Mutating a nanobody against a NERD domain-containing protein from Gordonia polyisoprenivorans

Target sequence: MDVSVTYPDGRLVIYQLKYYPEGMSGGFVGRRDKVKKSFVRAVKEQEPHEWVLVAPCSNFTTPEKGYIRRLPEAFTPAGKRRPTVGWMGRAELNQMLIDYPEVDRWLTLNHYRRTRQIFEQEQTAAQRLEC

Starting nanobody, numbered sequentially rather than by an antibody scheme: QVQLVESGGGLVRTGGSLRLSCAASGSSLSDYAFKWYRQAPGLQREWIATISSDGITLYASSVEGRFTGSRENEETVYLYLNNLEPEDTAVYYCEVIDLVTGQSYWGQGTQVTVSS

Folding the sequences together gives this model.
């Protein structure tokens, strides 16, 4: 999900929401790939002035911030506006929930889906052990 | 340390095709972008294509529709140059950017010459 905001000065900011409560590193294969693809799509289709990765993680690590910072240089085509980049963790996302009910619904649904998926995996494993 | 070697350049007639390759060796790369550039005599180096480790491809408008980038494997990318014109005559360079570390590496270039 993304949120597009055009500020009064004409600046377009894209807030890219990813349900990554653990961030982009560690054993979560493919998260960086999805972030890259979302960045490229935003640049090609919308040409934002700023692109901000938003996730319900406690903090982005220094390596994760560095990765995000490198996306504009690597993946902005010539002739397209090169956006600035930023990040928002859980604290900033919580403020967005107050101001944007659609973000709150997105977060609630993704949290519910993740919890249900984990429960179903645990039920399947328990059934196999009884067999 | 990553070492890049471009190859596949040469002389070709107008309307011809070439396949350039860029092979990386040395350190293992896991999350990267290969970028193709060209530089004609007396002109500035021009970005022309990007190929990422996960298959993202981007093209400069000057070559879109004629040039196609692809990844052979984790260490090698290709650039297919089709419908070549004399204006495509240049030294073609590849760069790889390791997105995890921020390190950037360059090849020595391969000459492409398009005759009438």
């Amino acid at each position: 999900m993304d949120v597009s905001v055009t500020y009064p000065d004409g600046r377009l900011v894209i807030y890219q929401l990813k349900y990554y409560p653990e961030g982009m590193s560690g054993g979560f294969v493919g998260r960086r790939d999805k972030v890259k693809k979302s960045f490229v799509r935003a640049v090609k289709e919308q040409e934002p002035h700023e692109w901000v990765l938003v996730a319900p993680c406690s903090n982005f690590t220094t390596p994760e911030k560095g990765y995000i910072r490198r996306l504009p240089e690597a993946f902005t085509p010539a002739g397209k506006r090169r956006p600035t980049v930023g990040w928002m963790g859980r604290a900033e996302l919580n403020q967005m929930l107050i101001d944007y009910p659609e973000v709150d619904r997105w977060l609630t649904l993704n949290h519910y889906r993740r919890t249900r998926q984990i429960f179903e995996q645990e039920q399947t494993a328990a059934q196999r052990l009884e067999c | 340390q990553v070492q890049l070697v471009e190859s596949g350049g040469g002389l070709v007639r107008t309307g011809g095709s070439l396949r350039l390759s860029c092979a990386a060796s040395g350190s293992s790369l896991s999350d990267y972008a290969f970028k193709w550039y060209r530089q004609a005599p007396g002109l500035q180096r021009e970005w022309i294509a990007t190929i990422s480790s996960d298959g993202i491809t981007l093209y400069a408008s000057s070559v879109e529709g004629r040039f196609t980038g692809s990844r052979e494997n984790e260490e090698t990318v290709y650039l297919y140059l089709n419908n070549l014109e004399p204006e495509d005559t240049a030294v073609y360079y590849c760069e790889v950017i390791d997105l995890v570390t921020g390190q950037s590496y360059w090849g020595q270039g391969t000459q492409v010459t398009v005759s009438s």

All structures and binding effects here are computed estimates that experiments have yet to confirm.

Mutant 1. p.Ile97Val + p.Val100Leu + p.Gly102Ser in the binder is expected to lower affinity sharply. Of these CDR3 residues, Val100 originally hydrogen-bonds through its backbone to target Arg70, Gly102 grazes that arginine, and Ile97 has no steady contact. Leucine could keep a backbone bond, but the mutant finds no reliable pose, so the cause is unclear.

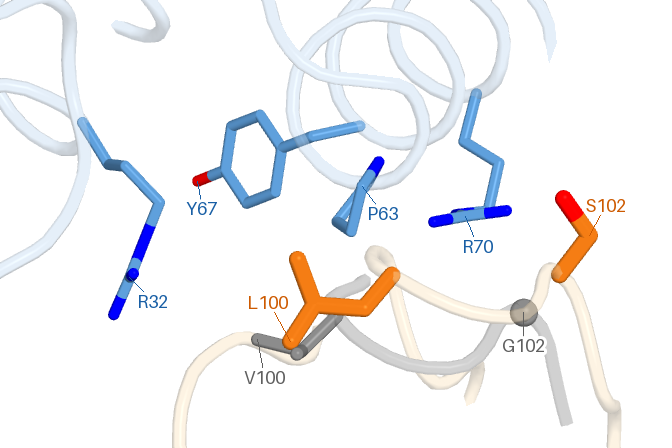
p.Val100Leu and p.Gly102Ser overlaid on the lead's pose near target Arg32, Pro63, Tyr67 and Arg70, with old side chains gray, new ones orange and target residues blue. These views use one predicted model apiece and draw its polar contacts as dashes; the text goes by what most predictions agree on, which may be fewer bonds.

Mutant 2. Predicted binding after p.Asp31Asn + p.Leu99Ile + p.Gly102Asn: greatly reduced, with no dependable pose. In the starting design, CDR1's Asp31 forms salt bridges with target Arg32 and Lys36 and hydrogen-bonds to Tyr67. Neutral asparagine cannot make those salt bridges. Isoleucine also branches closer to the backbone, which may disturb binder Leu99's fit against target Tyr67 and Phe75.

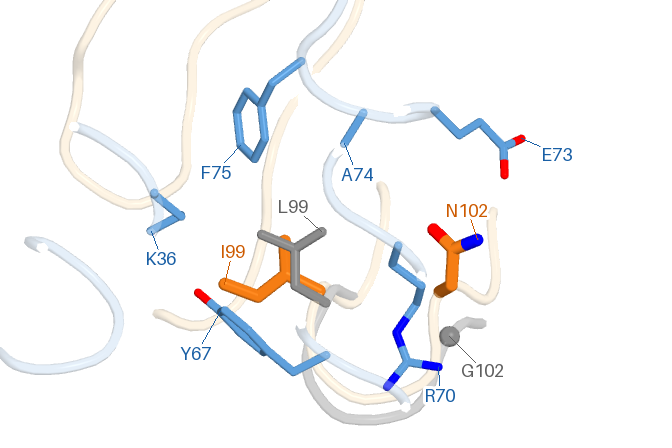
p.Leu99Ile and p.Gly102Asn on the lead's pose, near target Tyr67, Arg70 and Phe75.

Mutant 3. In the p.Asp31Leu + p.Thr57Ser variant, the modelled interaction is severely weakened. No convincing complex emerges. Binder Thr57 has no steady contact to lose, so I suspect position 31, where a greasy side chain replaces a carboxylate between two positive target residues.

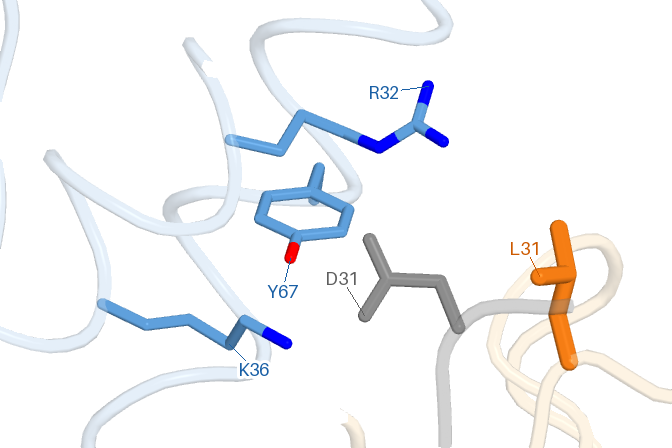
p.Asp31Leu on the lead's pose, beside target Arg32, Lys36 and Tyr67.

Mutant 4. p.Ile56Val + p.Leu99Phe, placed in the current lead, shifts predicted binding very unfavorably. Binder Ile56, in CDR2, rests against target Lys36, Lys37, Val40 and Phe75, and Leu99 also touches Phe75. Shrinking one while enlarging the other could spoil the fit around that ring, though the mutant's placement is too uncertain to tell.

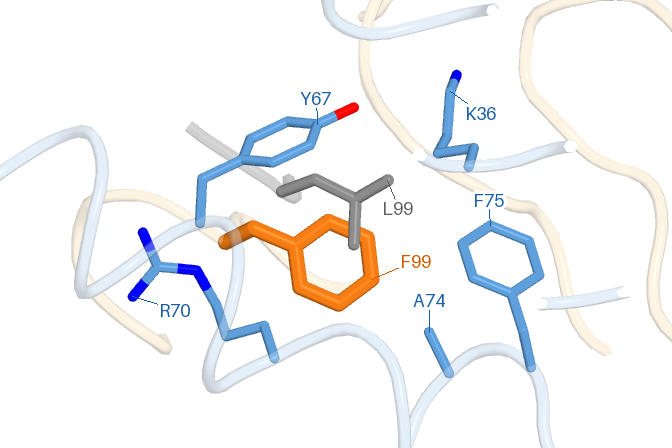
p.Leu99Phe on the lead's pose, near target Tyr67, Arg70 and Phe75.

Mutant 5. p.Ile56Leu + p.Thr101Gln + p.Gly102Asp is expected to lower affinity substantially. Again, the binder has no trustworthy pose. Leucine reshapes the hydrophobic contact at 56, while the other mutations enlarge residues that only brush target Arg70. Offering that arginine a nearby acid is apparently not enough here.

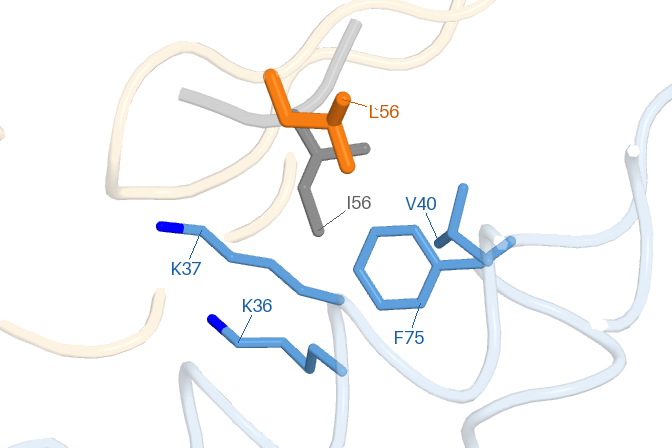
p.Ile56Leu on the lead's pose, among target Lys36, Lys37, Val40 and Phe75.

Mutant 6. Predicted binding after p.Ser53His + p.Val100Leu + p.Thr101Asp: much reduced. Binder Ser53 and Thr101 lightly touch target Lys36 and Arg70, respectively. Histidine might crowd the lysine, but with no credible pose and Leu100 also present in mutant 1, I cannot single out a culprit.

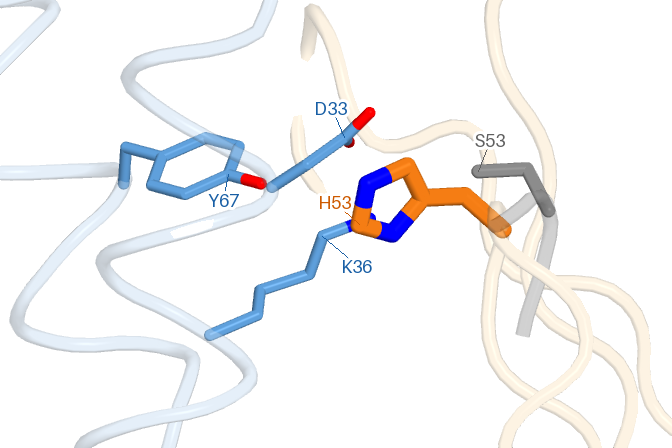
p.Ser53His on the lead's pose, near target Asp33, Lys36 and Tyr67.

Mutant 7. In the p.Asp31Gly + p.Ser52Asn variant, the computed interaction is far weaker. The model cannot settle on a placement. Glycine removes the charged side chain at 31, while asparagine puts a larger polar group where binder Ser52 lies against target Phe75. Either could be costly.

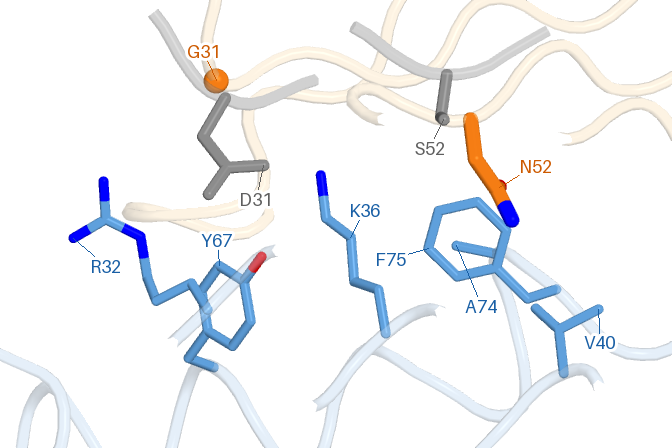
p.Asp31Gly and p.Ser52Asn on the lead's pose, near target Arg32, Lys36, Tyr67 and Phe75.

Mutant 8. p.Asp54Asn + p.Leu58Ser + p.Gly102Asp shifts the current lead's predicted binding strongly downward, leaving no reliable pose. Neutralizing binder Asp54 would relieve repulsion from target Asp33 but sacrifice a salt bridge to Lys36. Serine at 58 also withdraws hydrophobic cover from target Phe75. The starting design remains the lead.

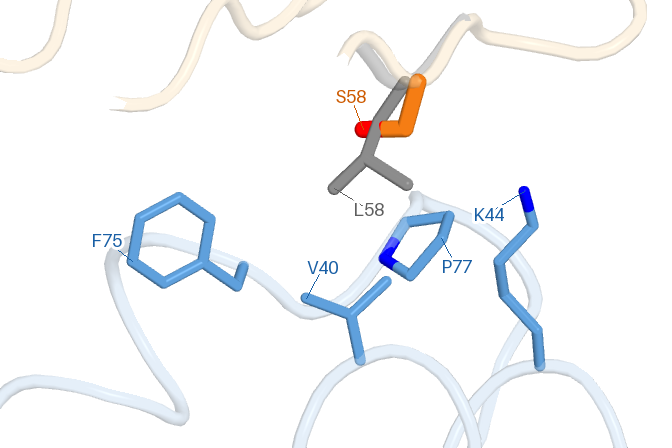
p.Leu58Ser on the lead's pose, near target Val40, Lys44, Phe75 and Pro77.

Mutant 9. p.Ser52Val + p.Gly55Asp + p.Val100Phe is expected to raise affinity greatly. Val52 retains the contact with target Phe75, reaches Val40 and adds a backbone hydrogen bond to Lys36. Asp55 turns a position without steady contacts into a salt bridge with target Lys37. Phe100 keeps the backbone bond to target Arg70 while settling against Arg32, Pro63 and Tyr67, a surface plausibly suited to a broad, flat ring.

Meanwhile, binder Asp31 packs against target Arg32 and escapes repulsion from Asp33, but loses its bonds to Lys36 and Tyr67. Binder Lys35 gains contact with target Ala74, and framework Arg71 ends up near the like-charged target Lys36. No single mutation can take the credit, and all three enter the new lead.

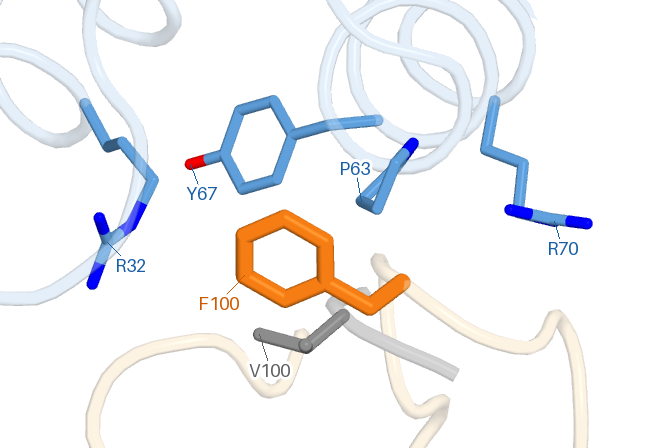
p.Val100Phe with target Arg32, Pro63, Tyr67 and Arg70.

Mutant 10. Predicted binding after p.Asp98Pro + p.Gly102Met: sharply reduced. Both original residues skim target Arg70. Pro98 loses that touch, whereas Met102 lies against target Arg70, Glu73 and Ala74. However, binder Lys35 loses its hydrogen bond to the target's Glu73 backbone and its Ala74 contact, and binder Asp31 stops packing against Arg32. Methionine's bulk or proline's rigidity may be displacing more valuable interactions.

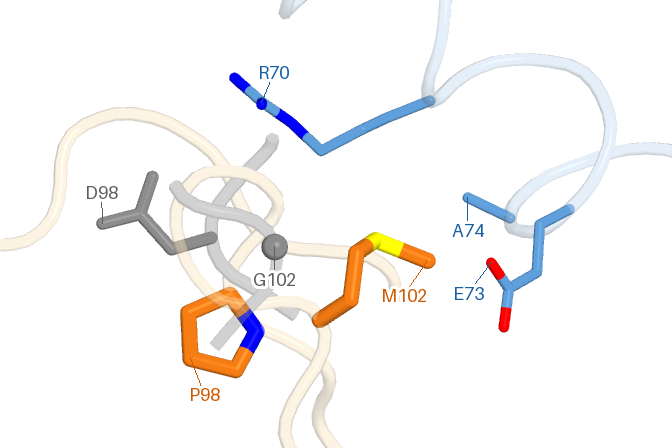
p.Gly102Met and p.Asp98Pro with target Arg70, Glu73 and Ala74.

Mutant 11. In the p.Phe34Val + p.Ile97Gln variant, the predicted interaction is strengthened. Position 34 has no steady target contact before or after, and Gln97 only just reaches target Glu73. Binder Ser30 gains a backbone hydrogen bond to target Lys36. Direct contacts explain little, so the benefit may come from how the loops sit. Both mutations join the current lead.

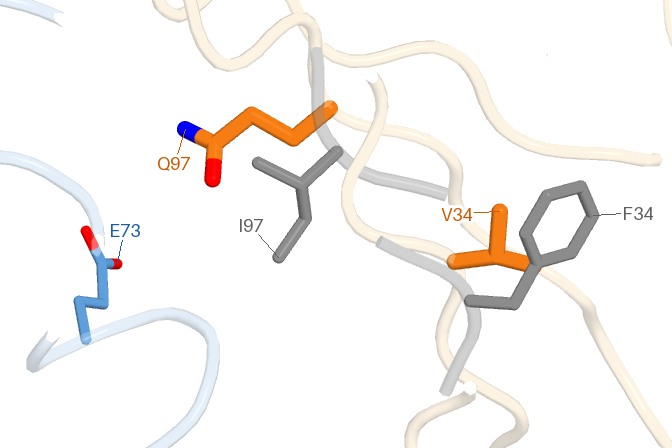
p.Ile97Gln and p.Phe34Val with target Glu73.

Mutant 12. p.Asp31His + p.Thr50Pro + p.Ile56Ala, placed in the current lead, shifts predicted binding heavily for the worse. His31 touches target Arg32 and Asp33 but lacks the salt bridge and Tyr67 contact. Pro50 gives up target Phe75, and Ala56 no longer reaches Lys37. The pose moves, costing the hydrogen bonds from binder Lys35 and Val52 and the contact between binder Trp47 and target Ala78. Phe100's new contact with target Glu64 apparently cannot compensate.

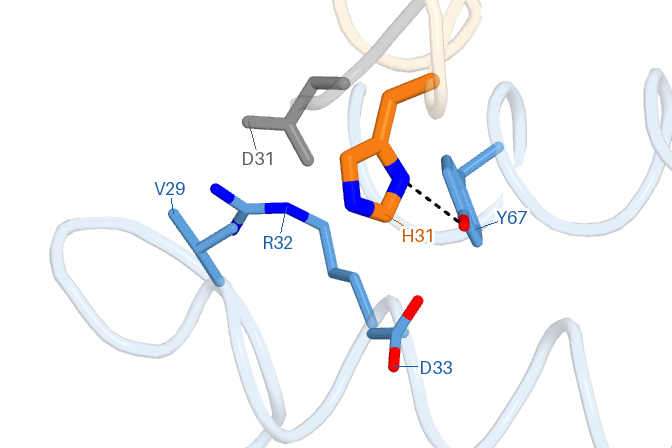
p.Asp31His with target Val29, Arg32, Asp33 and Tyr67.

Mutant 13. p.Ser30Gln + p.Asp55Glu + p.Tyr59Lys is expected to leave affinity roughly intact. Gln30 trades the backbone bond to target Lys36 for packing against Val29, and position 59 still only brushes target Ala78. Glu55 keeps the charge but loses the salt bridge to target Lys37, suggesting that bridge is dispensable or its loss is offset. The lead stays.

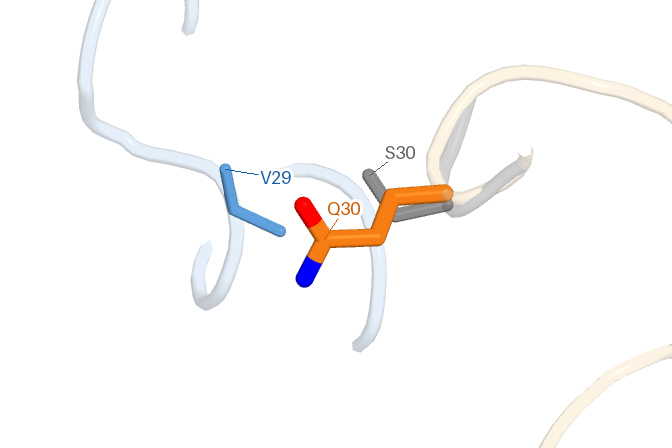
p.Ser30Gln with target Val29.

Mutant 14. Predicted binding after p.Leu58Tyr + p.Gly102Arg: greatly reduced. Binder Leu58 nestles against target Phe75 and Pro77, where tyrosine may be too large. Arginine at 102 would put a positive charge beside target Arg70. The binder adopts a different pose, in which neither new residue makes steady contact.

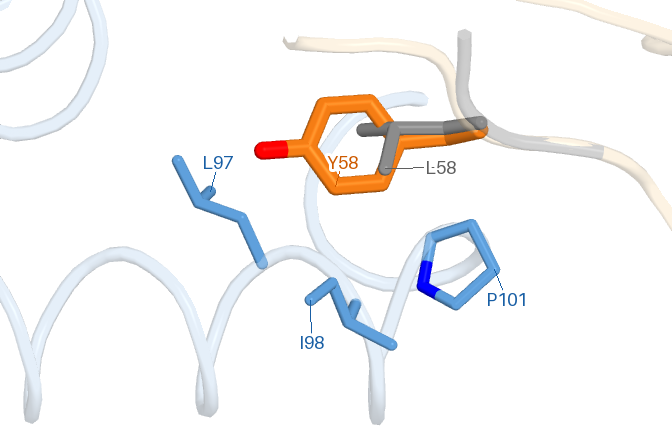
p.Leu58Tyr with the earlier binder laid onto the mutant's pose, near target Leu97, Ile98 and Pro101.

Mutant 15. In the p.Ile51Ala + p.Phe100Trp variant, the modelled interaction is essentially preserved. Position 51 stays marginal to target Phe75. Trp100 keeps phenylalanine's contacts and extends to target Ser25 and Glu64. Binder Asp31 regains its hydrogen bond to target Tyr67, while binder Leu99 loses a backbone bond to it. There seems to be room for a larger ring, but with no net gain, the lead is unchanged.

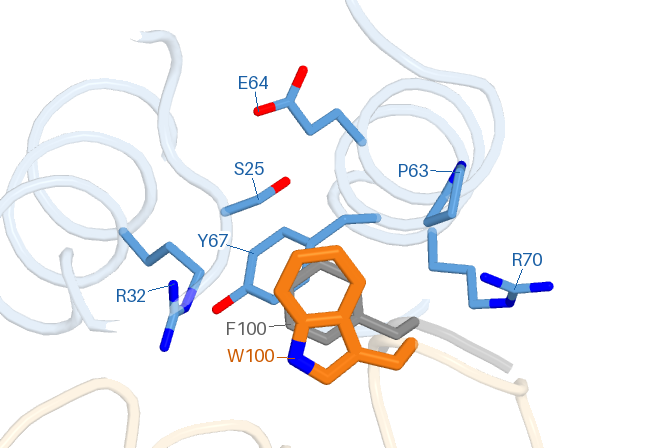
p.Phe100Trp with target Ser25, Arg32, Pro63, Glu64, Tyr67 and Arg70.

Mutant 16. p.Ser30Asp + p.Asp55Ser leaves the current lead's predicted binding about where it is. Asp30 keeps the backbone bond to target Lys36 and adds contact with Val29. Ser55 gives up the salt bridge and hardly touches target Lys37. As in mutant 13, that bridge appears nonessential, although position 30 changes both times and could mask a cost. Neither mutation is kept.

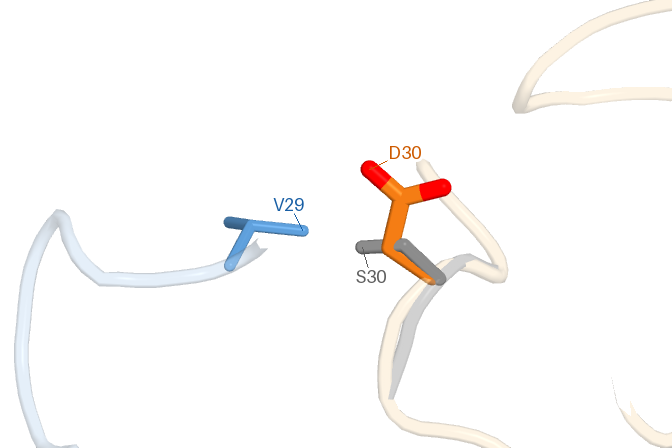
p.Ser30Asp with target Val29.

The best design overall is mutant 11, carrying p.Phe34Val + p.Ser52Val + p.Gly55Asp + p.Ile97Gln + p.Val100Phe. It has a confidently modelled interface and is predicted to bind far better than the starting nanobody.

Final sequence: QVQLVESGGGLVRTGGSLRLSCAASGSSLSDYAVKWYRQAPGLQREWIATIVSDDITLYASSVEGRFTGSRENEETVYLYLNNLEPEDTAVYYCEVQDLFTGQSYWGQGTQVTVSS

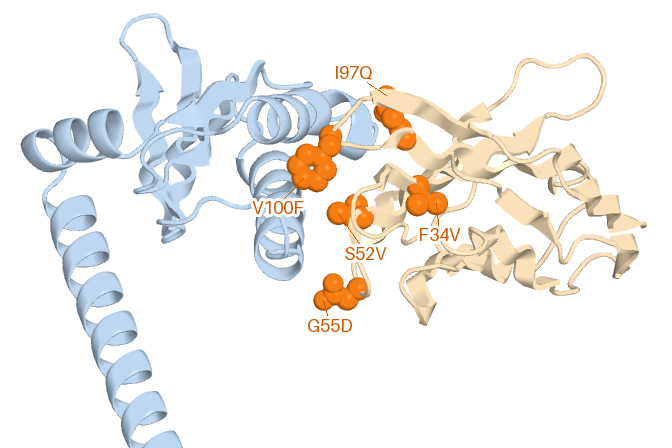
The final complex, with the target pale blue, the binder pale orange and side chains that differ from the start as orange spheres.

So what does this target want? The predictions favor close, mostly hydrophobic packing around its Phe75, supplied by binder Ala33, Thr50, Val52, Leu58 and Leu99, with Ile56 against target Lys37 nearby. They favor an aromatic residue at binder position 100 against target Arg32, Pro63 and Tyr67, and an aspartate at 31 pairing with target Arg32. Binder Lys35 bonds to the target's Glu73 backbone, while the binder backbone at 99 to 101 engages target Arg70. Binder positions 30, 51, 55 and 59 look more forgiving.

The predictions argue against removing the binder's charge at 31, reshaping Ile56, Leu58 or Leu99, putting proline at 50 or 98, or replacing Gly102. Every mutant with one of those changes fares much worse in the models, but each carries several mutations, so these warnings are inferences about individual positions.